# Mutating a minibinder against an iron-molybdenum cofactor biosynthesis protein

The target is a dinitrogenase iron-molybdenum cofactor biosynthesis protein from Bacillota, or possibly one domain of it.

Target sequence: MGYKVAVASSDGKVVNTHFGRALNFLIFEINEDGWEFLESRENRPACSYGEHSEGGLLYSAELLADCKIVLASMIGSGAIQVLEQKGIKAFAAAGYIDELLDRLVNPKIKI

The starting binder has 90 residues: MSDERLRRLLAEARRIAREVARENGGGEDRGVLERLAKYAEFVEARDRLSERDRRELAREYKELLREARDPRVRRALSLLAMYFVSARAR

The two are predicted to dock like this:
């Protein structure tokens, strides 16, 4: 049995994108055997020109409603609160996506 | 990922496919391994692919992932797909 992780990345290499500015989220599944890439989900960013919209945060949270974890380079407290209301844990993270996902498979990182 | 890291990713995926194929001819994944090789060629040529071709490859990926039984083959497919979607960064 596995769970889904959403990653905000513009290049598929590193976690490098603010949650509110993500044009898409890369969706992965974490299970006993490792991690798998599932799909890219197109997003309507909550943040444009440095401004936030509450509707944009709700759209992104609904888009990711089946995910347990979101990784982004930065994420604001408002977005964290919206995601937590849907049972989604958000983490500010930097680094290579495959290395971060390997850590999620490794029991050092609690879900 | 850097070009060098991405190149290592592609080599790693191909190495995994060869290793699985040697263990018992690929077993139930023999057909998937052949299609994985073709998929990798398209991933390498990603900058020349039309939007229609990219959508067709996304569908092919989902089929391959659903059919693959060996976790190593599924990992190789995942690595290739990450590279493929990253090709649209500007």
């Amino acid at each position: 049995m596995g769970y889904k992780v959403a990653v905000a990345s513009s290049d598929g290499k590193v976690v490098n994108t603010h949650f509110g500015r993500a044009l898409n989220f890369l969706i992965f599944e974490i299970n006993e055997d490792g991690w798998e890439f599932l799909e890219s989900r197109e997003n309507r960013p909550a943040c444009s020109y440095g401004e936030h919209s509450e509707g944009g945060l709700l759209y992104s949270a609904e888009l990711l409603a089946d995910c347990k974890i979101v990784l982004a380079s930065m994420i604001g407290s408002g977005a964290i609160q919206v995601l937590e209301q849907k049972g989604i844990k958000a983490f500010a993270a930097a680094g290579y996506i495959d290395e971060l996902l390997d850590r999620l498979v490794n029991p050092k990182i609690k879900i | 990922m850097s070009d060098e890291r991405l190149r290592r990713l592609l080599a790693e995926a191909r190495r995994i496919a060869r290793e699985v194929a040697r263990e018992n001819g690929g077993g139930e994944d023999r057909g998937v391994l052949e299609r994985l090789a073709k998929y990798a060629e398209f991933v390498e040529a990603r900058d020349r692919l039309s939007e229609r071709d990219r959508r067709e490859l996304a569908r092919e990926y989902k089929e391959l992932l659903r059919e693959a039984r060996d976790p190593r083959v599924r990992r190789a497919l995942s690595l290739l797909a990450m590279y493929f979607v990253s090709a649209r960064a500007r």

The site centres on the target's aromatic strand residues F28, W35 and F37. Around them lie its D11–K13 loop and acidic side chains such as E36, E39 and D98. From here on, residues belong to the binder unless marked as the target's.

Everything here, structures and outcomes alike, is computed rather than measured, so real binding may differ.

## Design 1: E19→R, E41→R, Y61→F

In predicted binding, this trio is a step backward from the starting design. Y61 on helix 3 rests against target F37 and hydrogen-bonds to its backbone, while E19 and E41 make no steady contact. Phenylalanine lacks the hydroxyl for that bond, but the variant has no reliable pose, so the cause stays open.

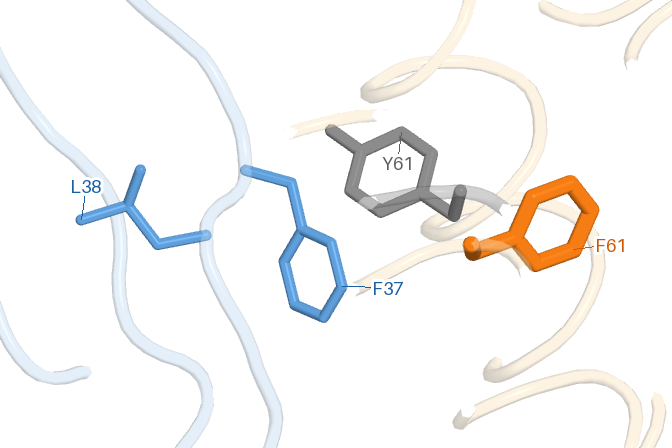
Y61→F near target F37 and L38, with the old side chain gray, the new one orange and target residues blue. These views use one predicted model apiece and draw its polar contacts as dashes; the text follows the consensus of the predictions, so the two can differ.

## Design 2: M82→Y, S86→V

This variant is predicted to bind more tightly and becomes the running best. M82 on helix 4 nestles against target F28, W35, F37 and I97. Tyrosine gives up target I97, keeps the aromatic contacts and adds a hydrogen bond to the target G12 backbone. In the following loop, S86 touches target D11 and G12, whereas valine covers target G12 and K13.

A ring with a polar tip plausibly suits an aromatic patch bordered by exposed backbone, though either mutation could be responsible.

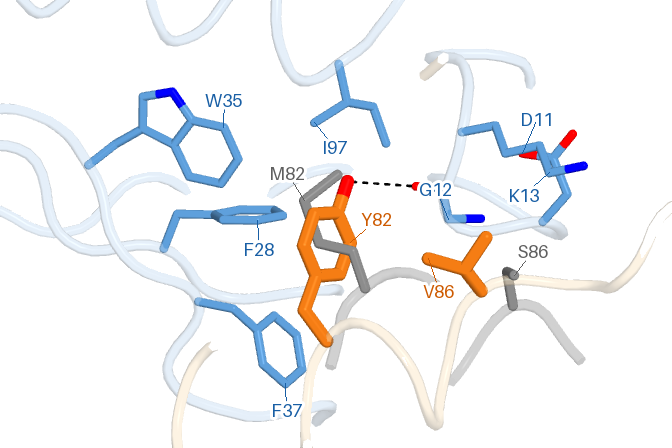
M82→Y and S86→V among target G12, K13, F28, W35 and F37.

## Design 3: R5→K, R75→M

This pair is expected to bind far less strongly. R5 on helix 1 forms salt bridges with target D98 and D102, while R75 on helix 4 only grazes target W35 and E36. The variant cannot be placed confidently. Lysine keeps the charge, so arginine's broad, forked tip may matter, or the charge lost at 75 may.

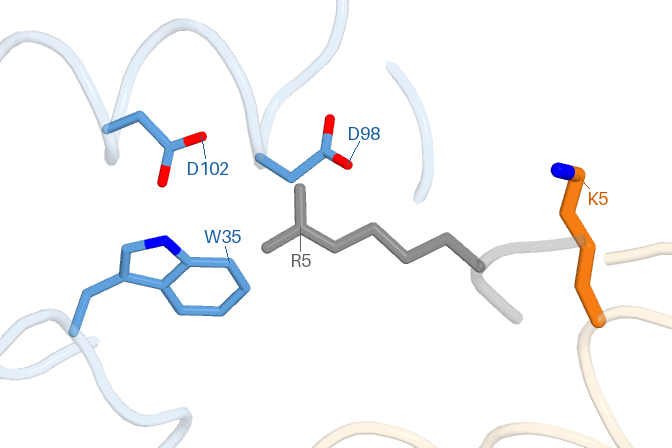
R5→K laid onto the earlier pose, near target W35, D98 and D102.

## Design 4: D3→S, K62→L, S78→N

Computed affinity comes out far behind the running best. D3 (helix 1) pairs with target K13, K62 (helix 3) pairs with target E39, and S78 (helix 4) hydrogen-bonds to the target F37 backbone. No dependable pose emerges, but removing those charges and enlarging the serine could each hurt.

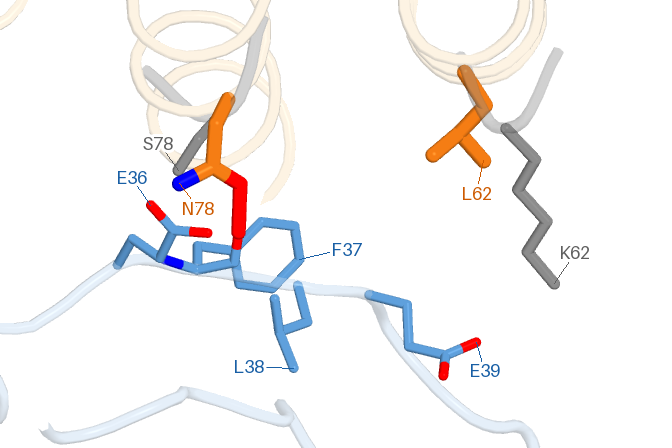
S78→N and K62→L along target E36 through E39.

## Design 5: Y82→L, R88→Q, A89→Q

For modelled binding, these mutations are a large step backward. Loop residues R88 and A89 have no steady contacts, so suspicion falls on position 82. Leucine offers neither a ring for the target's aromatics nor a hydroxyl for target G12, though its placement is uncertain.

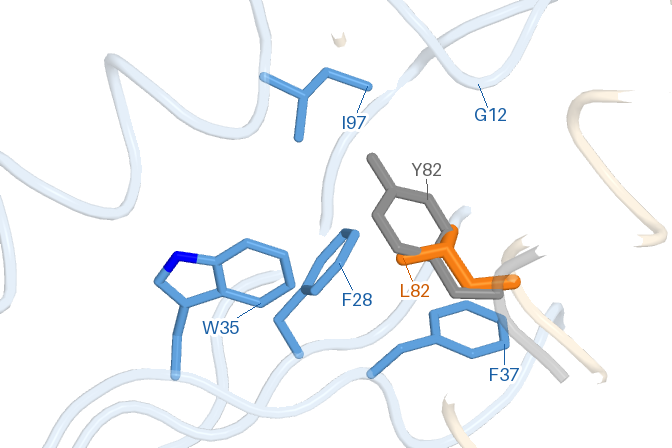
Y82→L near target G12, F28, W35, F37 and I97.

## Design 6: E19→R, L77→V

The prediction has this variant binding more tightly, and both mutations carry forward. Neither position 19 (helix 1) nor 77 (helix 4) steadily touches the target, before or after. Elsewhere, R74 gains a salt bridge to target E29, K62 settles against target E39, and L65 meets target L38 as Y61 leaves it. A subtle helix shift or extra positive charge might help, but direct contacts don't explain the gain.

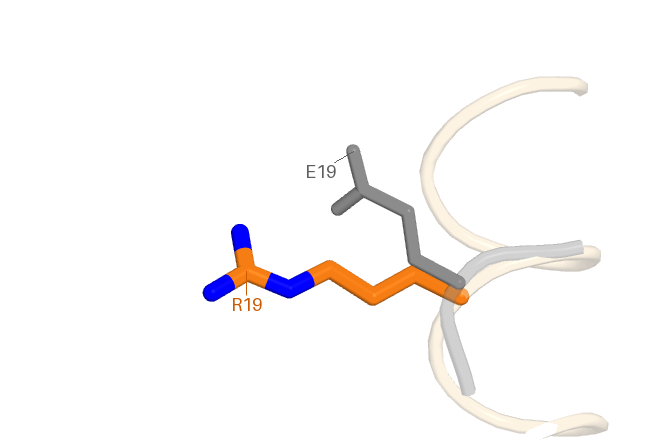
E19→R, with no target residue close enough to draw.

## Design 7: I16→V, E23→A, Y61→F

This variant is expected to bind more strongly and takes over as the running best. Positions 16 (helix 1), 23 (a loop) and 61 lack steady contacts in either form. The M1 backbone gains a hydrogen bond to target D98, so any effect looks indirect.

Both E19→R and Y61→F from design 1 are now retained. That earlier loss may reflect E41→R, or the backbone bond that Y61 makes in the starting design but no longer makes by this stage.

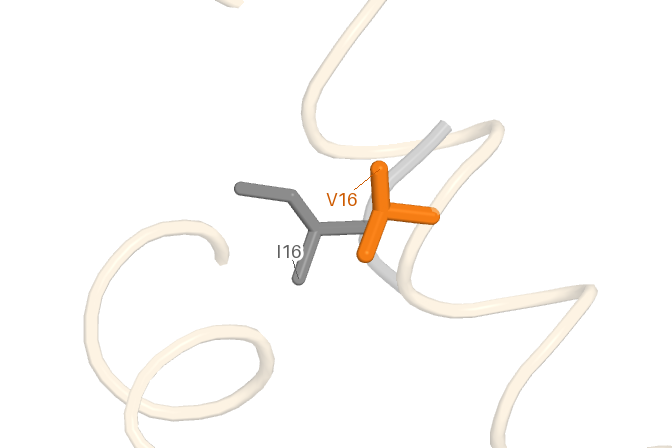
I16→V, with no target residue near enough to show.

## Design 8: Y82→F, R88→Y

Predicted affinity falls far behind the running best. F82 still lies against target F28, W35 and F37 but loses the hydrogen bond and packing with target G12. R88 brushes target K13, whereas Y88 holds no contact. A87 also releases target D11, and M1 loses its bond to target D98. The Y82 hydroxyl likely helps anchor the target loop, although this pair doesn't isolate it.

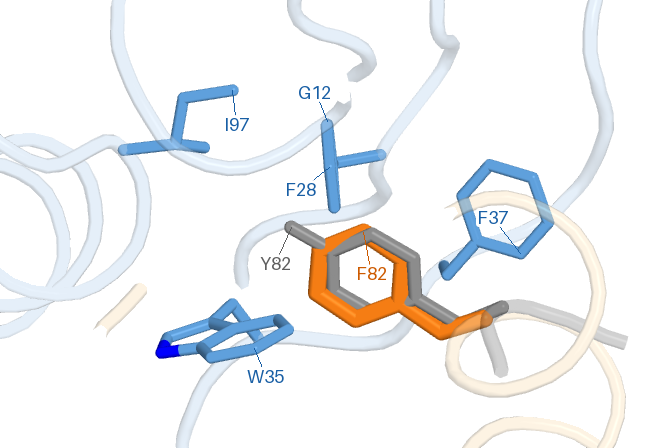
Y82→F beside target G12, F28, W35, F37 and I97.

## Design 9: K62→Q, L65→Q

In computed binding, this helix 3 pair is a major setback. Q62 replaces the salt bridge to target E39 with a hydrogen bond. Q65 trades leucine's packing against target L38 for a bond to the target F37 backbone, while S78 switches from that backbone to target E36. The new polar contacts apparently don't repay the lost charge pairing and hydrophobic contact.

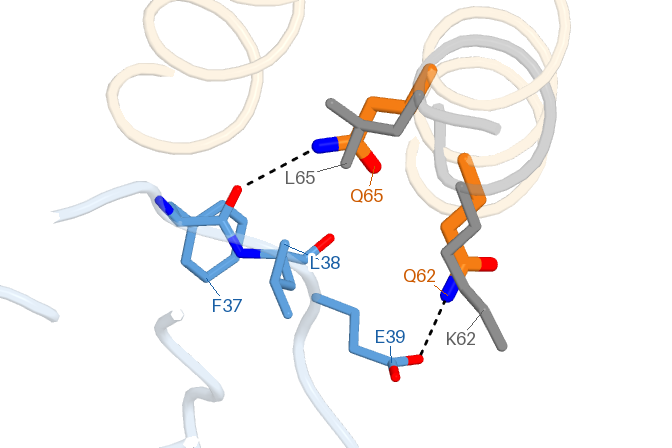
L65→Q and K62→Q by target F37, L38 and E39.

## Design 10: R5→K, R74→Y

This variant is modelled as binding much less tightly. R5 pairs with target D98, and R74 on helix 4 bridges target E29 and E36. There is no trustworthy new pose, but neutral tyrosine cannot form those salt bridges, and R5→K may contribute too.

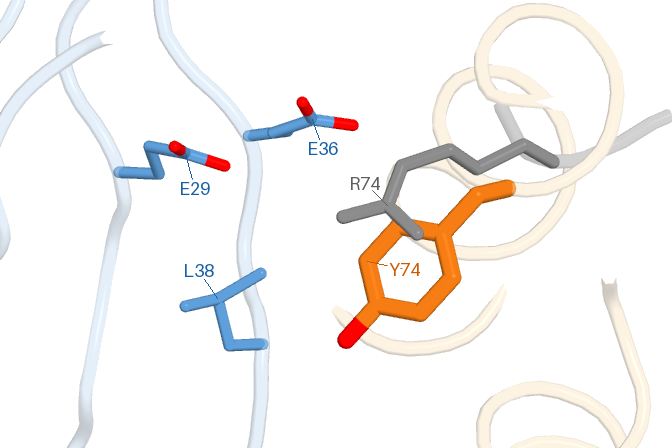
R74→Y near target E29, E36 and L38.

## Design 11: R74→W, A87→L

Expect much weaker binding from this pair, by the prediction. Tryptophan also removes the charge facing target E29 and E36. Loop residue A87 sits against target D11 and uses its backbone to bond with target D11 and K13, a close approach that leucine might obstruct. The variant's pose is unresolved.

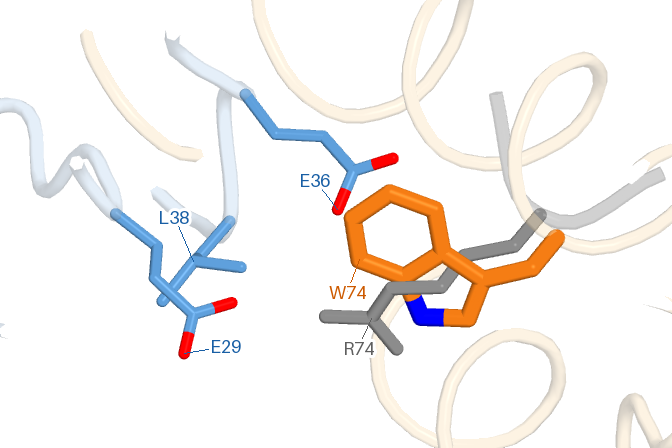
R74→W laid onto the earlier pose, by target E29, E36 and L38.

## Design 12: R55→Q, K62→R, S78→F

Modelled affinity trails the running best badly. R55→Q on helix 3 removes the charge paired with target E42, while K62→R keeps the one facing target E39. Phenylalanine cannot make serine's bond to target F37 and may crowd the strand, though no firm pose confirms this.

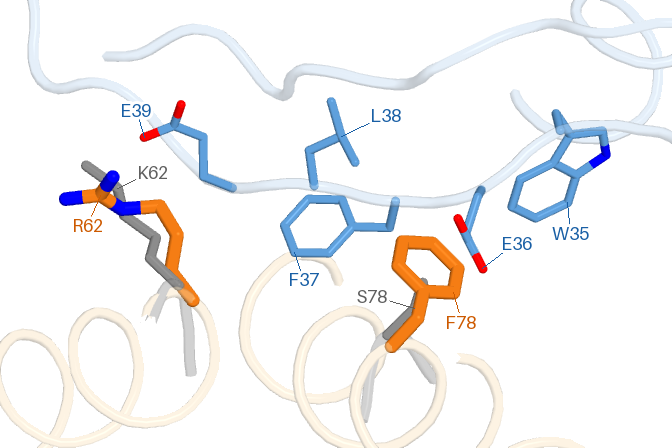
S78→F and K62→R laid onto the earlier pose, along target W35 through E39.

## Design 13: M1→D, V86→W

Predicted binding takes a large step backward. M1 touches target W35 and D98 and bonds through its backbone to target K13 and D98. Aspartate keeps none of this, perhaps repelled by the acidic surface. W86 retains valine's contacts and adds a bond to the target G12 backbone, making position 1 the likelier culprit.

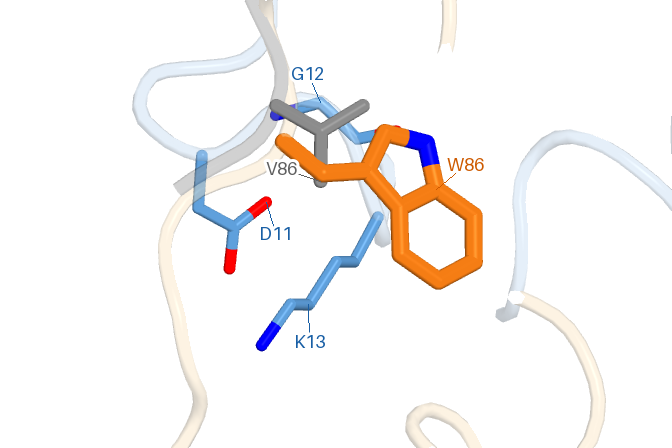
V86→W beside target D11, G12 and K13.

## Design 14: R5→E, S78→D, R88→Q

This trio is computed to bind far less tightly. It puts negative charges where R5 meets target D98 and S78 meets target E36, while R88 has only a glancing contact to lose. Repulsion is a reasonable guess, since no reliable pose is available.

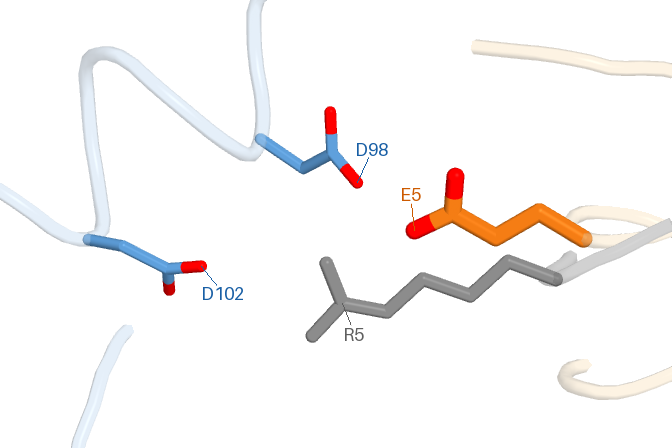
R5→E laid onto the earlier pose, near target D98 and D102.

## Design 15: R5→Y, R88→D

Much weaker binding is expected here. Tyrosine cannot replace the R5 salt bridge to target D98, and D88 adds negative charge to a binder approaching a largely acidic site. Either might matter, as the variant cannot be positioned with confidence.

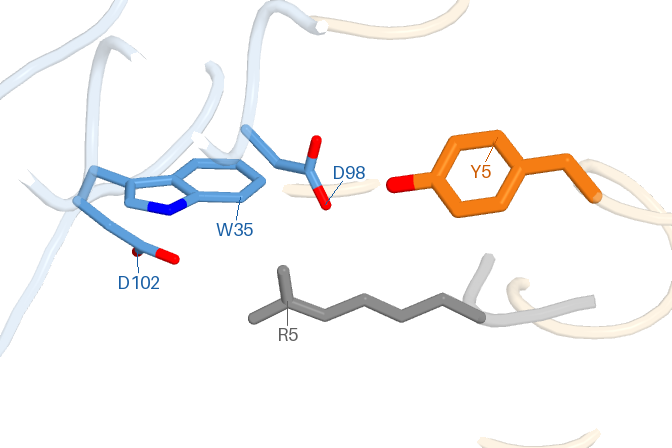
R5→Y laid onto the earlier pose, by target W35, D98 and D102.

## Design 16: M1→N, S78→N, Y82→F

Against the running best, predicted affinity comes out far behind. The mutations remove the methionine touching target W35, enlarge the serine at target F37 and delete the hydroxyl reaching target G12. The resulting pose is uncertain, and the blame cannot be divided.

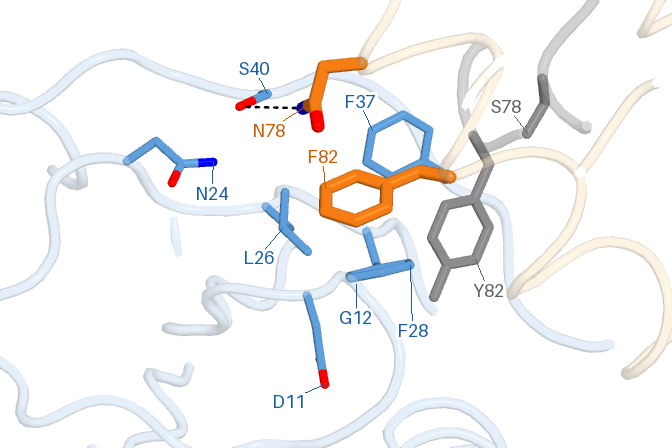
Y82→F and S78→N with target G12, L26, F28 and F37.

## Design 17: R5→S, R88→H

In modelled binding, this pair is a step backward. S5 only skims target D98, where arginine forms a salt bridge, and H88 loses the faint contact with target K13. A87 also lets go of target D11. The missing charge pair plausibly accounts for part of the loss.

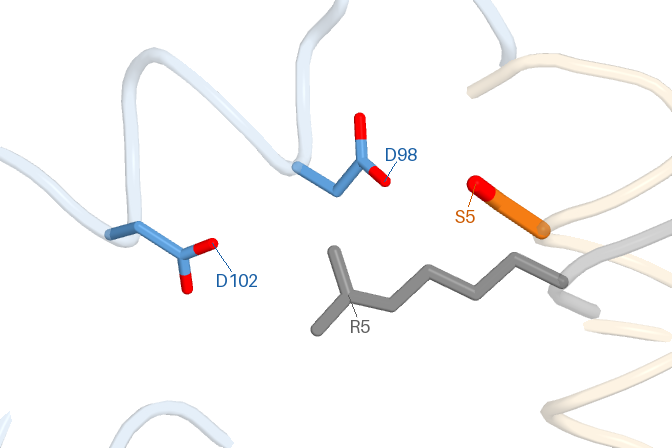
R5→S near target D98 and D102.

## Design 18: R75→E, V85→T, V86→S

This variant is predicted to bind much less tightly. V85 on helix 4 covers target F37, and V86 lies against target G12 and K13. Polar replacements may weaken that packing, while E75 could repel target E36, but there is no convincing pose to check.

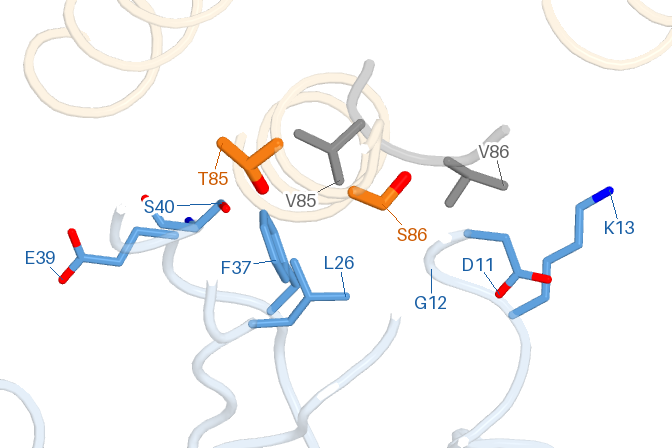
V86→S and V85→T laid onto the earlier pose, near target G12, K13 and F37.

## The overall best and what the predictions favor

Design 7 is the overall best, with far better predicted binding than the start. It carries I16→V, E19→R, E23→A, Y61→F, L77→V, M82→Y and S86→V.

Final sequence: MSDERLRRLLAEARRVARRVARANGGGEDRGVLERLAKYAEFVEARDRLSERDRRELAREFKELLREARDPRVRRAVSLLAYYFVVARAR

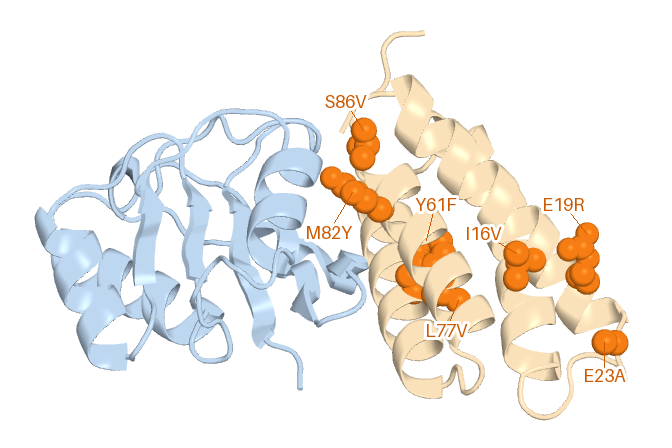
The final complex, with the target pale blue, the binder pale orange and side chains that differ from the start as orange spheres.

Because mutations come in groups, single-position preferences are inferences. At the centre, the predictions favor tyrosine at 82, with its ring on the target's aromatics and its hydroxyl at target G12. They favor a small hydrogen-bonding serine at 78, compact nonpolar residues at 81 and 85–87, and hydrophobic M1 and L65 against target W35 and L38.

Around the rim, they favor complementary charges: R5 with target D98, R55 with target E42, K62 with target E39, R74 with target E29 and E36, and D3 with target K13. They argue against neutralizing or reversing these charges, enlarging position 78, dropping the Y82 hydroxyl or making the hydrophobic contacts polar.